# Side-chain swaps in a nanobody against phenylacetyl-CoA epoxidase subunit D

The target is subunit D of bacterial 1,2-phenylacetyl-CoA epoxidase.

Target sequence: MNTVEDVRDALREVLDPEYPISLVDLGLIRGIEVKGSKAEIKLTYTCMGCPAMDMIQDDVRDRILEMDGIDEVDIEVVWETWSRKDITPLGKKRLKEVGVV

Starting nanobody, numbered sequentially rather than by an antibody scheme: EVQLLESGGGEVQPGGSLRLSCAASGFTVSSAFMSWYRQAPGKQREWVSTISRRGLIYYAESVKGRFTISRDNAKNTLYLQMSSLRAEDTAVYYCATYILGGRGRYDYDRLYWGQGTLVTVKP

Every structure and outcome here is computed, and none has been confirmed by experiment.

## The edges of the site

Step 1. Does predicted binding survive L100V intact?

Prediction: No, it weakens. Leu100, in the binder's CDR3 loop, rests against target Glu13, which the shorter valine may struggle to reach. The variant cannot be placed reliably, so its contacts are unknown. The starting design remains the incumbent, the best so far and the base for the next swap.

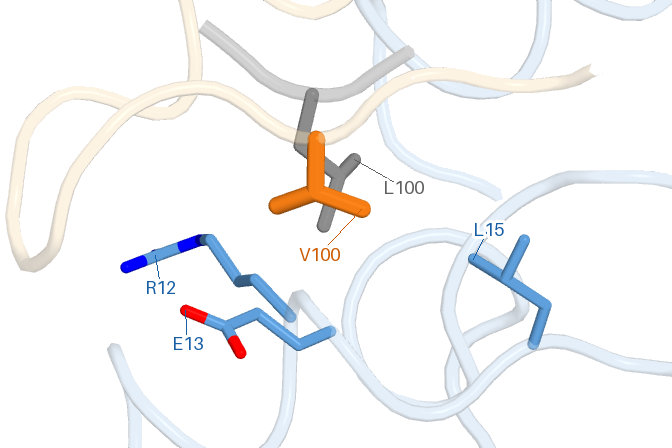
L100V beside target Arg12, Glu13 and Leu15, with the old side chain gray, the new one orange and target residues blue. Dashes in these pictures mark polar contacts in a single prediction; some don't hold up in repeat predictions, and the text doesn't count them.

Step 2. True or false: would the L56R, I57T variant be expected to outperform the incumbent?

Prediction: False, the two roughly tie, and neither swap is kept. In the binder's CDR2, Leu56 lies against target Met55 and Asp59. Arginine retains the Met55 contact and forms salt bridges with target Asp59 and Asp62, while binder position 57 only grazes Met55 either way. Binder Tyr98 loses its packing against target Arg94, which may offset the gains.

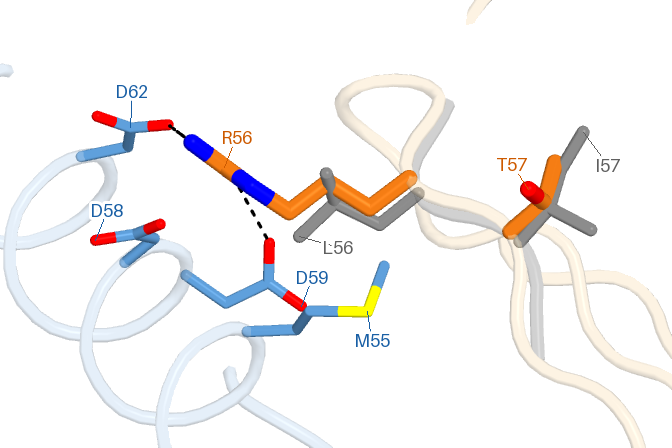
L56R and I57T beside target Met55, Asp58, Asp59 and Asp62.

Step 3. Does R54L gain or lose modelled affinity compared with the incumbent?

Prediction: It loses a great deal. Binder Arg54 forms a salt bridge with Glu66 on a target helix. The variant has no dependable pose, but leucine plausibly removes that pairing while offering too little reach or surface to replace it.

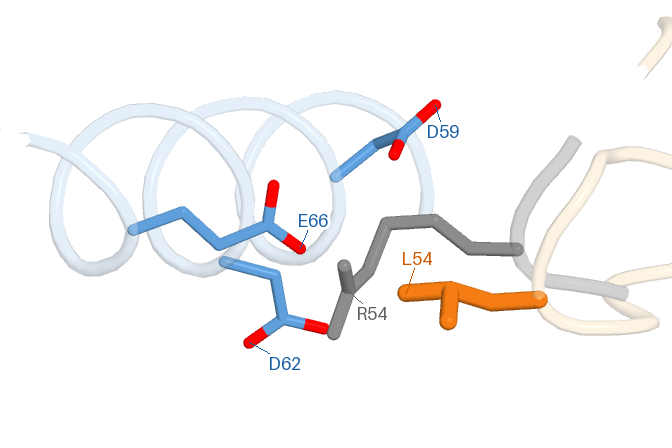
R54L, laid onto the incumbent's pose, near target Asp59, Asp62 and Glu66.

## CDR3, CDR2 and the target's central loop

Step 4. How does Y98N with Y106N rate as a change to predicted binding?

Prediction: Very harmful, most likely. Binder Tyr98 contacts target Leu15 and Pro20 and hydrogen-bonds to Arg94, while binder Tyr106 lies against target Arg12 and Leu90. Small polar asparagines probably cannot cover those surfaces, although no reliable pose shows which loss matters more.

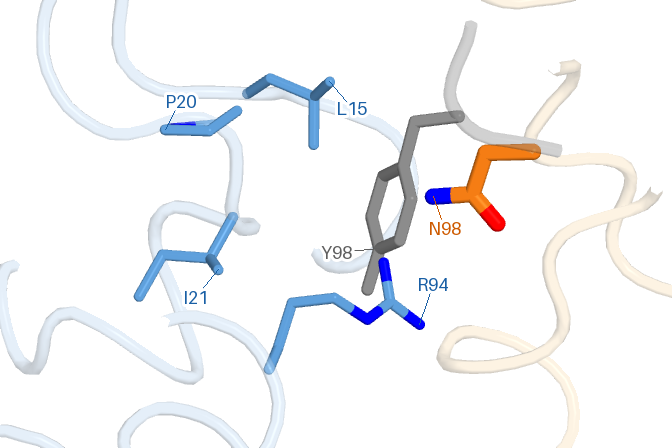
Y98N among target Leu15, Pro20, Ile21 and Arg94.

Step 5. Does the T50A, D109E variant enhance modelled binding?

Prediction: No, it reduces it. Binder Thr50 touches target Pro17 and hydrogen-bonds to its backbone, and alanine lacks the hydroxyl for such a bond. Binder Asp109 bonds to target Arg94 through its own backbone, so glutamate's effect is harder to infer. The new contacts are unresolved.

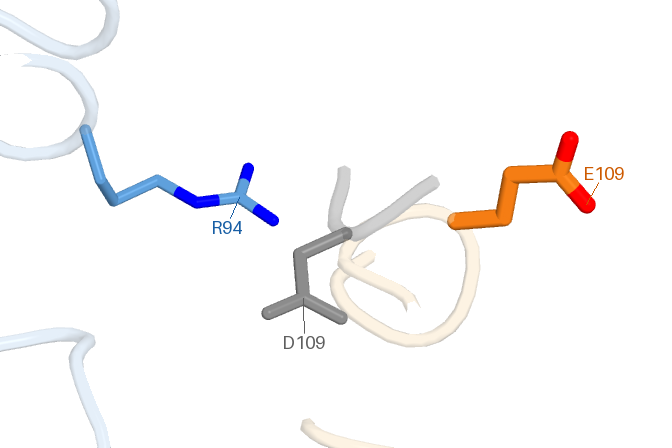
D109E beside target Arg94.

Step 6. Is the Y98M, D109Y variant predicted to be the better binder?

Prediction: No, it is predicted worse. Methionine keeps binder position 98 hydrophobic but lacks the ring and hydroxyl that meet target Leu15, Pro20 and Arg94. Tyrosine at binder position 109 adds bulk near that same arginine. Without a trustworthy pose, either swap could be responsible.

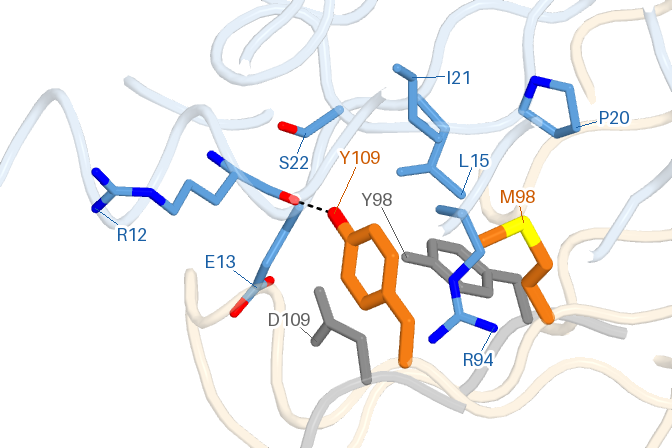
Y98M and D109Y near target Arg12, Leu15, Pro20 and Arg94.

Step 7. Does computed binding come through T50L intact?

Prediction: No, it weakens sharply. Leucine cannot reproduce binder Thr50's hydrogen bond to the backbone of target Pro17, and its bulk may crowd the loop. This is inference, since the variant's placement is uncertain.

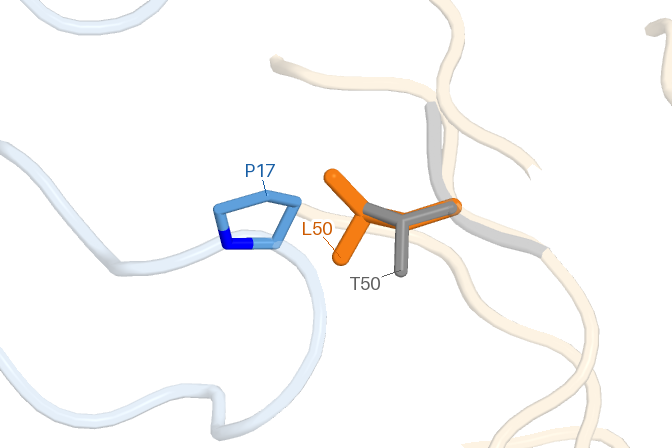
L50 from the T50L swap, laid onto the incumbent's pose, beside target Pro17.

Step 8. True or false: would L56F with Y98R beat the incumbent in predicted binding?

Prediction: False, it would underperform. Phenylalanine enlarges the side chain facing target Met55 and Asp59. Arginine replaces binder Tyr98's ring with a positive charge near target Arg94, where repulsion is plausible. No dependable pose separates these effects.

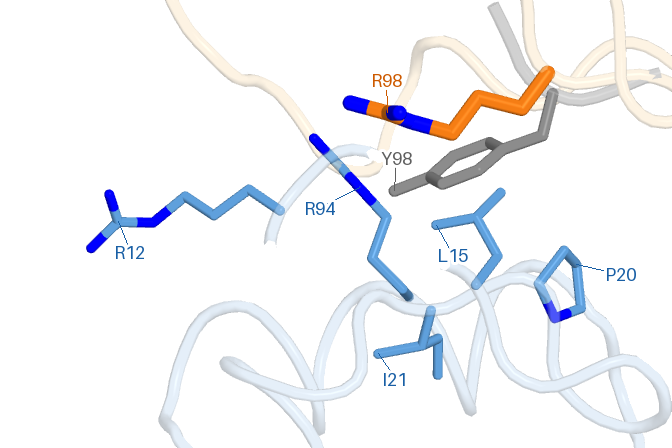
Y98R, laid onto the incumbent's pose, near target Arg12, Leu15, Pro20 and Arg94.

Step 9. Does S52H gain or lose predicted affinity?

Prediction: It loses affinity. Binder Ser52 only brushes target Asp59, so lost contact explains little. Histidine may be too large for the space, though its position cannot be established.

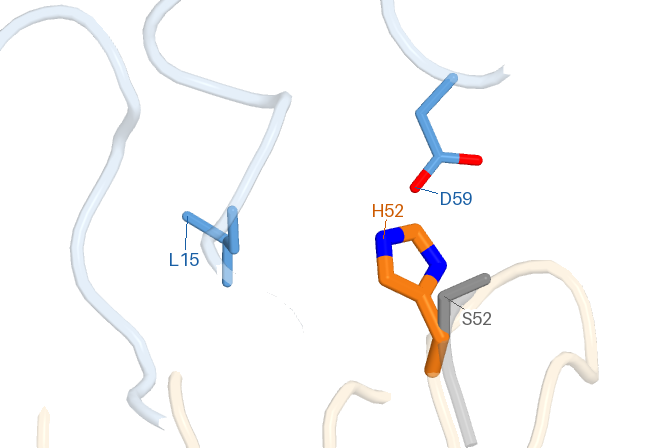
S52H near target Leu15 and Asp59.

Step 10. How does Y98D with D109Q rate for modelled binding?

Prediction: Severely harmful, most likely. Aspartate puts a short, charged group where binder Tyr98 covers the nonpolar target residues Leu15 and Pro20. Glutamine removes binder Asp109's charge near target Arg94. Both could contribute, and the variant has no reliable pose.

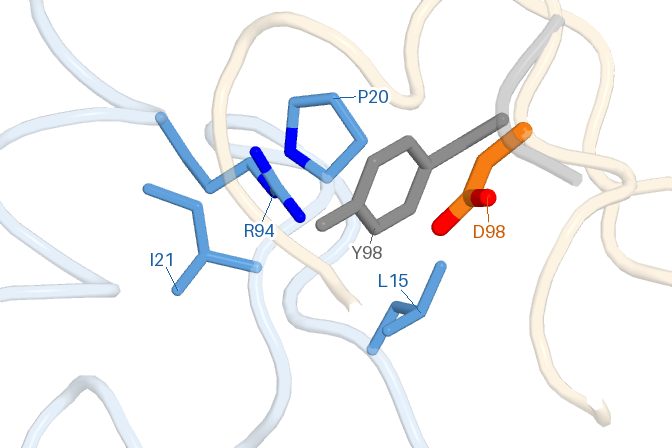
Y98D, laid onto the incumbent's pose, among target Leu15, Pro20, Ile21 and Arg94.

Step 11. Does T50F with R54N enhance predicted binding?

Prediction: No, it greatly reduces it. The swaps replace binder Thr50, which bonds to target Pro17, and binder Arg54, which pairs with target Glu66. The new contacts are unknown, but phenylalanine may be too bulky and asparagine too short.

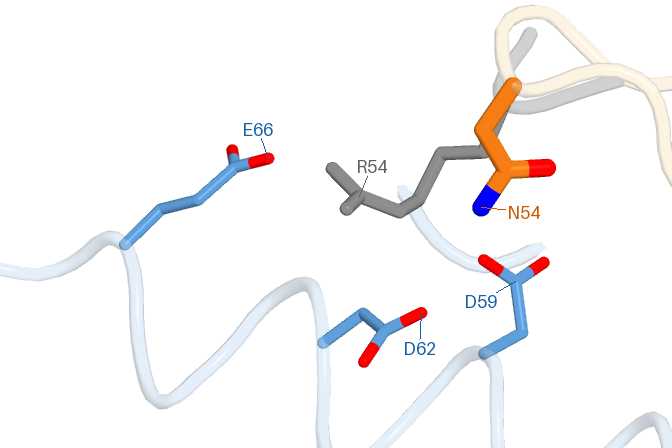
R54N, laid onto the incumbent's pose, near target Asp59, Asp62 and Glu66.

Step 12. Is the S52H, D109E variant predicted to be the better binder?

Prediction: No, it is predicted worse, so the starting design is still the incumbent. Histidine near target Asp59 is already unfavorable alone, and a longer acid near target Arg94 does not rescue it. The complex is too uncertain to read further.

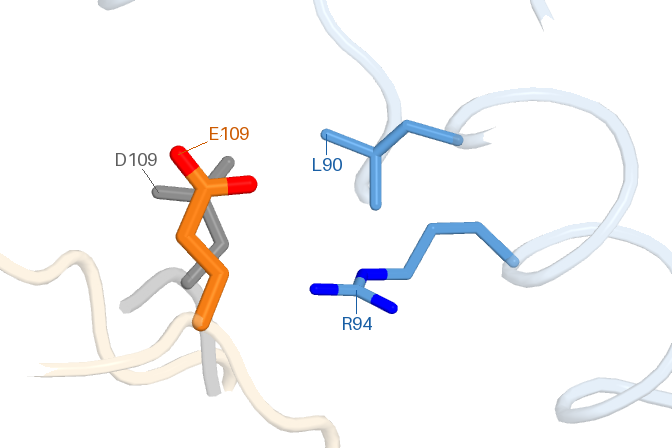
D109E near target Leu90 and Arg94.

## CDR1, CDR2 and the target's acidic helix

Step 13. Does predicted binding survive S35Y with L56K intact?

Prediction: Yes, and it improves, making this variant the incumbent. Binder Ser35 scarcely reaches target Pro17, whereas tyrosine lies against target Leu15, Glu18, Tyr19 and Pro20 and hydrogen-bonds to the backbone of Asp16 and Tyr19. Binder Lys56 exchanges leucine's packing for salt bridges with target Asp58 and Asp62.

Elsewhere, binder Arg53 pairs with target Glu66 but approaches the like-charged Arg63, and binder Phe33 leaves target Pro17 and Pro20. Filling the loop and matching the helix's charge may both help, but neither swap is tested alone.

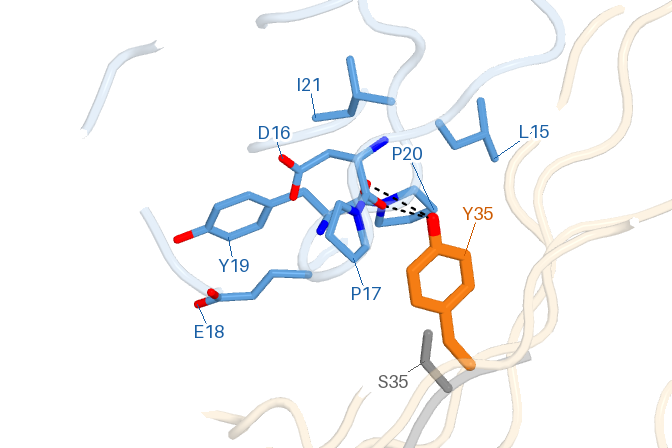
S35Y against the target stretch from Leu15 to Ile21.

Step 14. True or false: would R54Y be expected to outperform the incumbent?

Prediction: True, and the swap is kept. Binder Arg54 touches target Asp62 and forms a salt bridge with Glu66. Tyrosine spreads across target Asp62, Arg63 and Glu66, hydrogen-bonding to the last, and binder Ser52 gains a bond to target Asp59. Broad coverage of the helix seems to matter more here than charge.

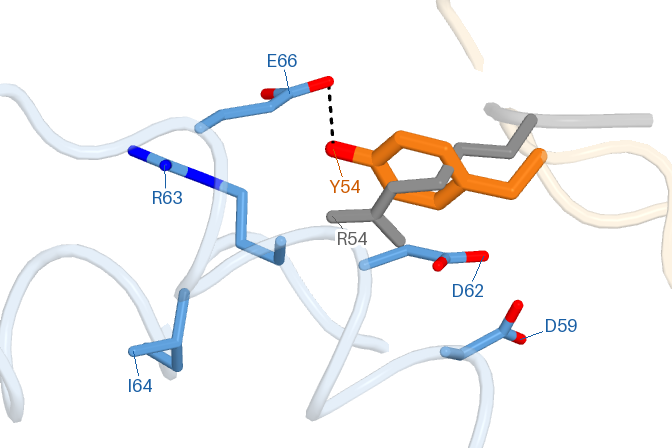
R54Y beside target Asp59, Asp62, Arg63 and Glu66.

Step 15. Does Y54F with K56H gain or lose modelled affinity?

Prediction: It gains affinity, and both swaps carry forward. Binder Phe54 gives up the hydrogen bond to target Glu66 but extends its packing to Asp59, suggesting the hydroxyl is dispensable. Binder His56 replaces lysine's salt bridge to target Asp62 with a hydrogen bond, and binder Tyr58 gains a bond to the backbone of target Ile56. Neither swap can take sole credit.

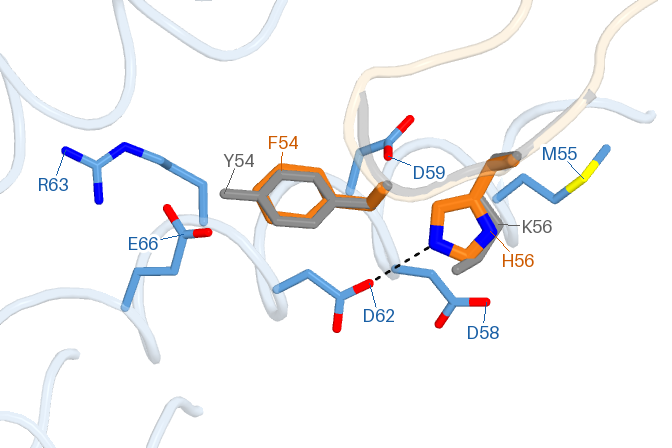
Y54F and K56H along target Met55, Asp58, Asp59, Asp62, Arg63 and Glu66.

Step 16. How does F54R with D109N rate for predicted binding?

Prediction: Harmful, most likely, so the incumbent stays. Binder Phe54 spans target Asp59, Asp62, Arg63 and Glu66, whereas arginine engages only Asp62, albeit with a salt bridge. Binder His56 shifts its hydrogen bond from target Asp62 to Asp59. Binder Asn109 keeps the backbone bond to target Arg94, so the lost ring is the likelier, though unproven, cause.

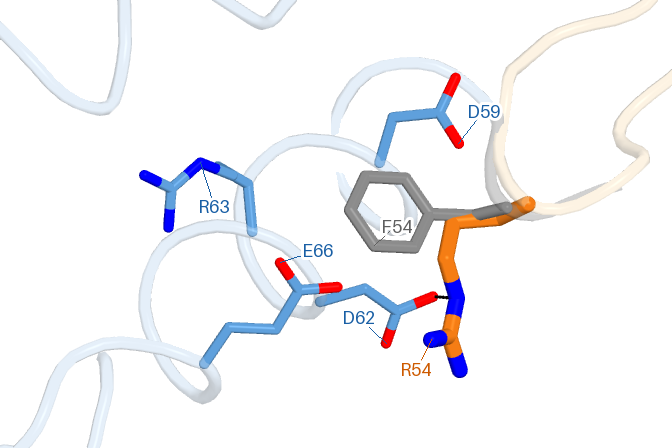
F54R beside target Asp59, Asp62, Arg63 and Glu66.

Step 17. Does F33Y with H56R enhance computed binding?

Prediction: Yes, it does, and both swaps are kept. Like phenylalanine, binder Tyr33 touches target Val14 and Leu15, but it adds hydrogen bonds to target Asp59 and the Leu15 backbone. Binder Arg56 replaces histidine's hydrogen bond with salt bridges to target Asp59 and Asp62. Together these appear to outweigh the hydrogen bonds that binder Tyr58 loses.

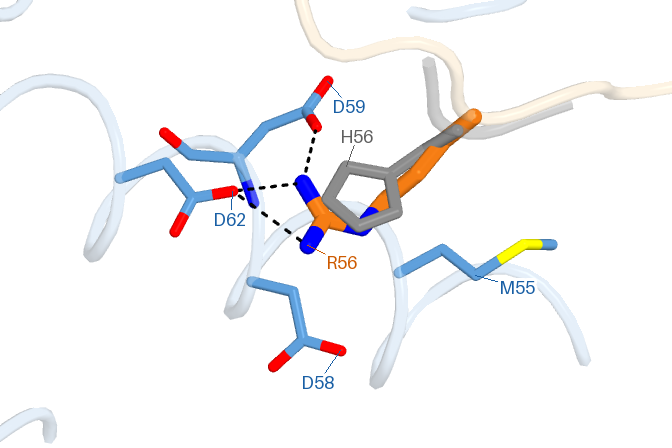
H56R beside target Met55, Asp58, Asp59 and Asp62.

## The whole interface

The best design comes from step 17. It differs from the start by F33Y, S35Y, R54F and L56R, and is predicted to bind far better, with a confidently modelled interface.

Final sequence: EVQLLESGGGEVQPGGSLRLSCAASGFTVSSAYMYWYRQAPGKQREWVSTISRFGRIYYAESVKGRFTISRDNAKNTLYLQMSSLRAEDTAVYYCATYILGGRGRYDYDRLYWGQGTLVTVKP

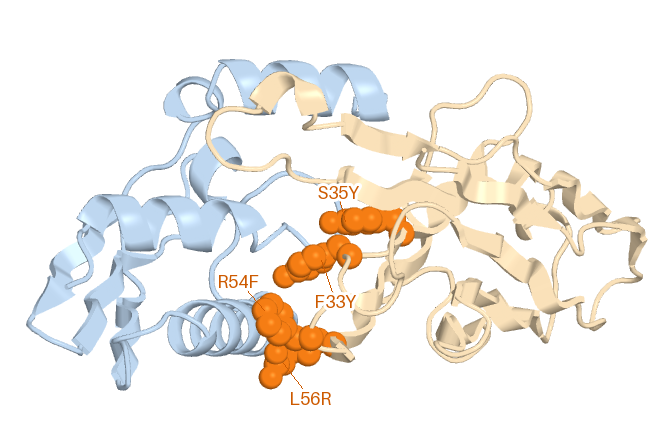
The final complex, with the target pale blue, the binder pale orange and side chains that differ from the start as orange spheres.

What does this target want from a binder?

Around the target's Leu15 to Pro20 loop, the predictions favor side chains that both pack and hydrogen-bond to backbone: binder Tyr33, Tyr35, Tyr37, Trp47 and Thr50. Along the acidic helix, they favor an aromatic ring at binder position 54 and a small serine at 52. A basic or hydrogen-bonding residue at 56 accompanies the gains, though it is never tested alone. Toward target Glu13 and Arg94, they favor keeping binder Leu100, Tyr98 and Asp109, the latter two judged only from paired swaps.

On the binder, the predictions argue against bulky hydrophobic residues at 50, histidine at 52, leucine at 54, valine at 100 and, less directly, losing the ring at 98.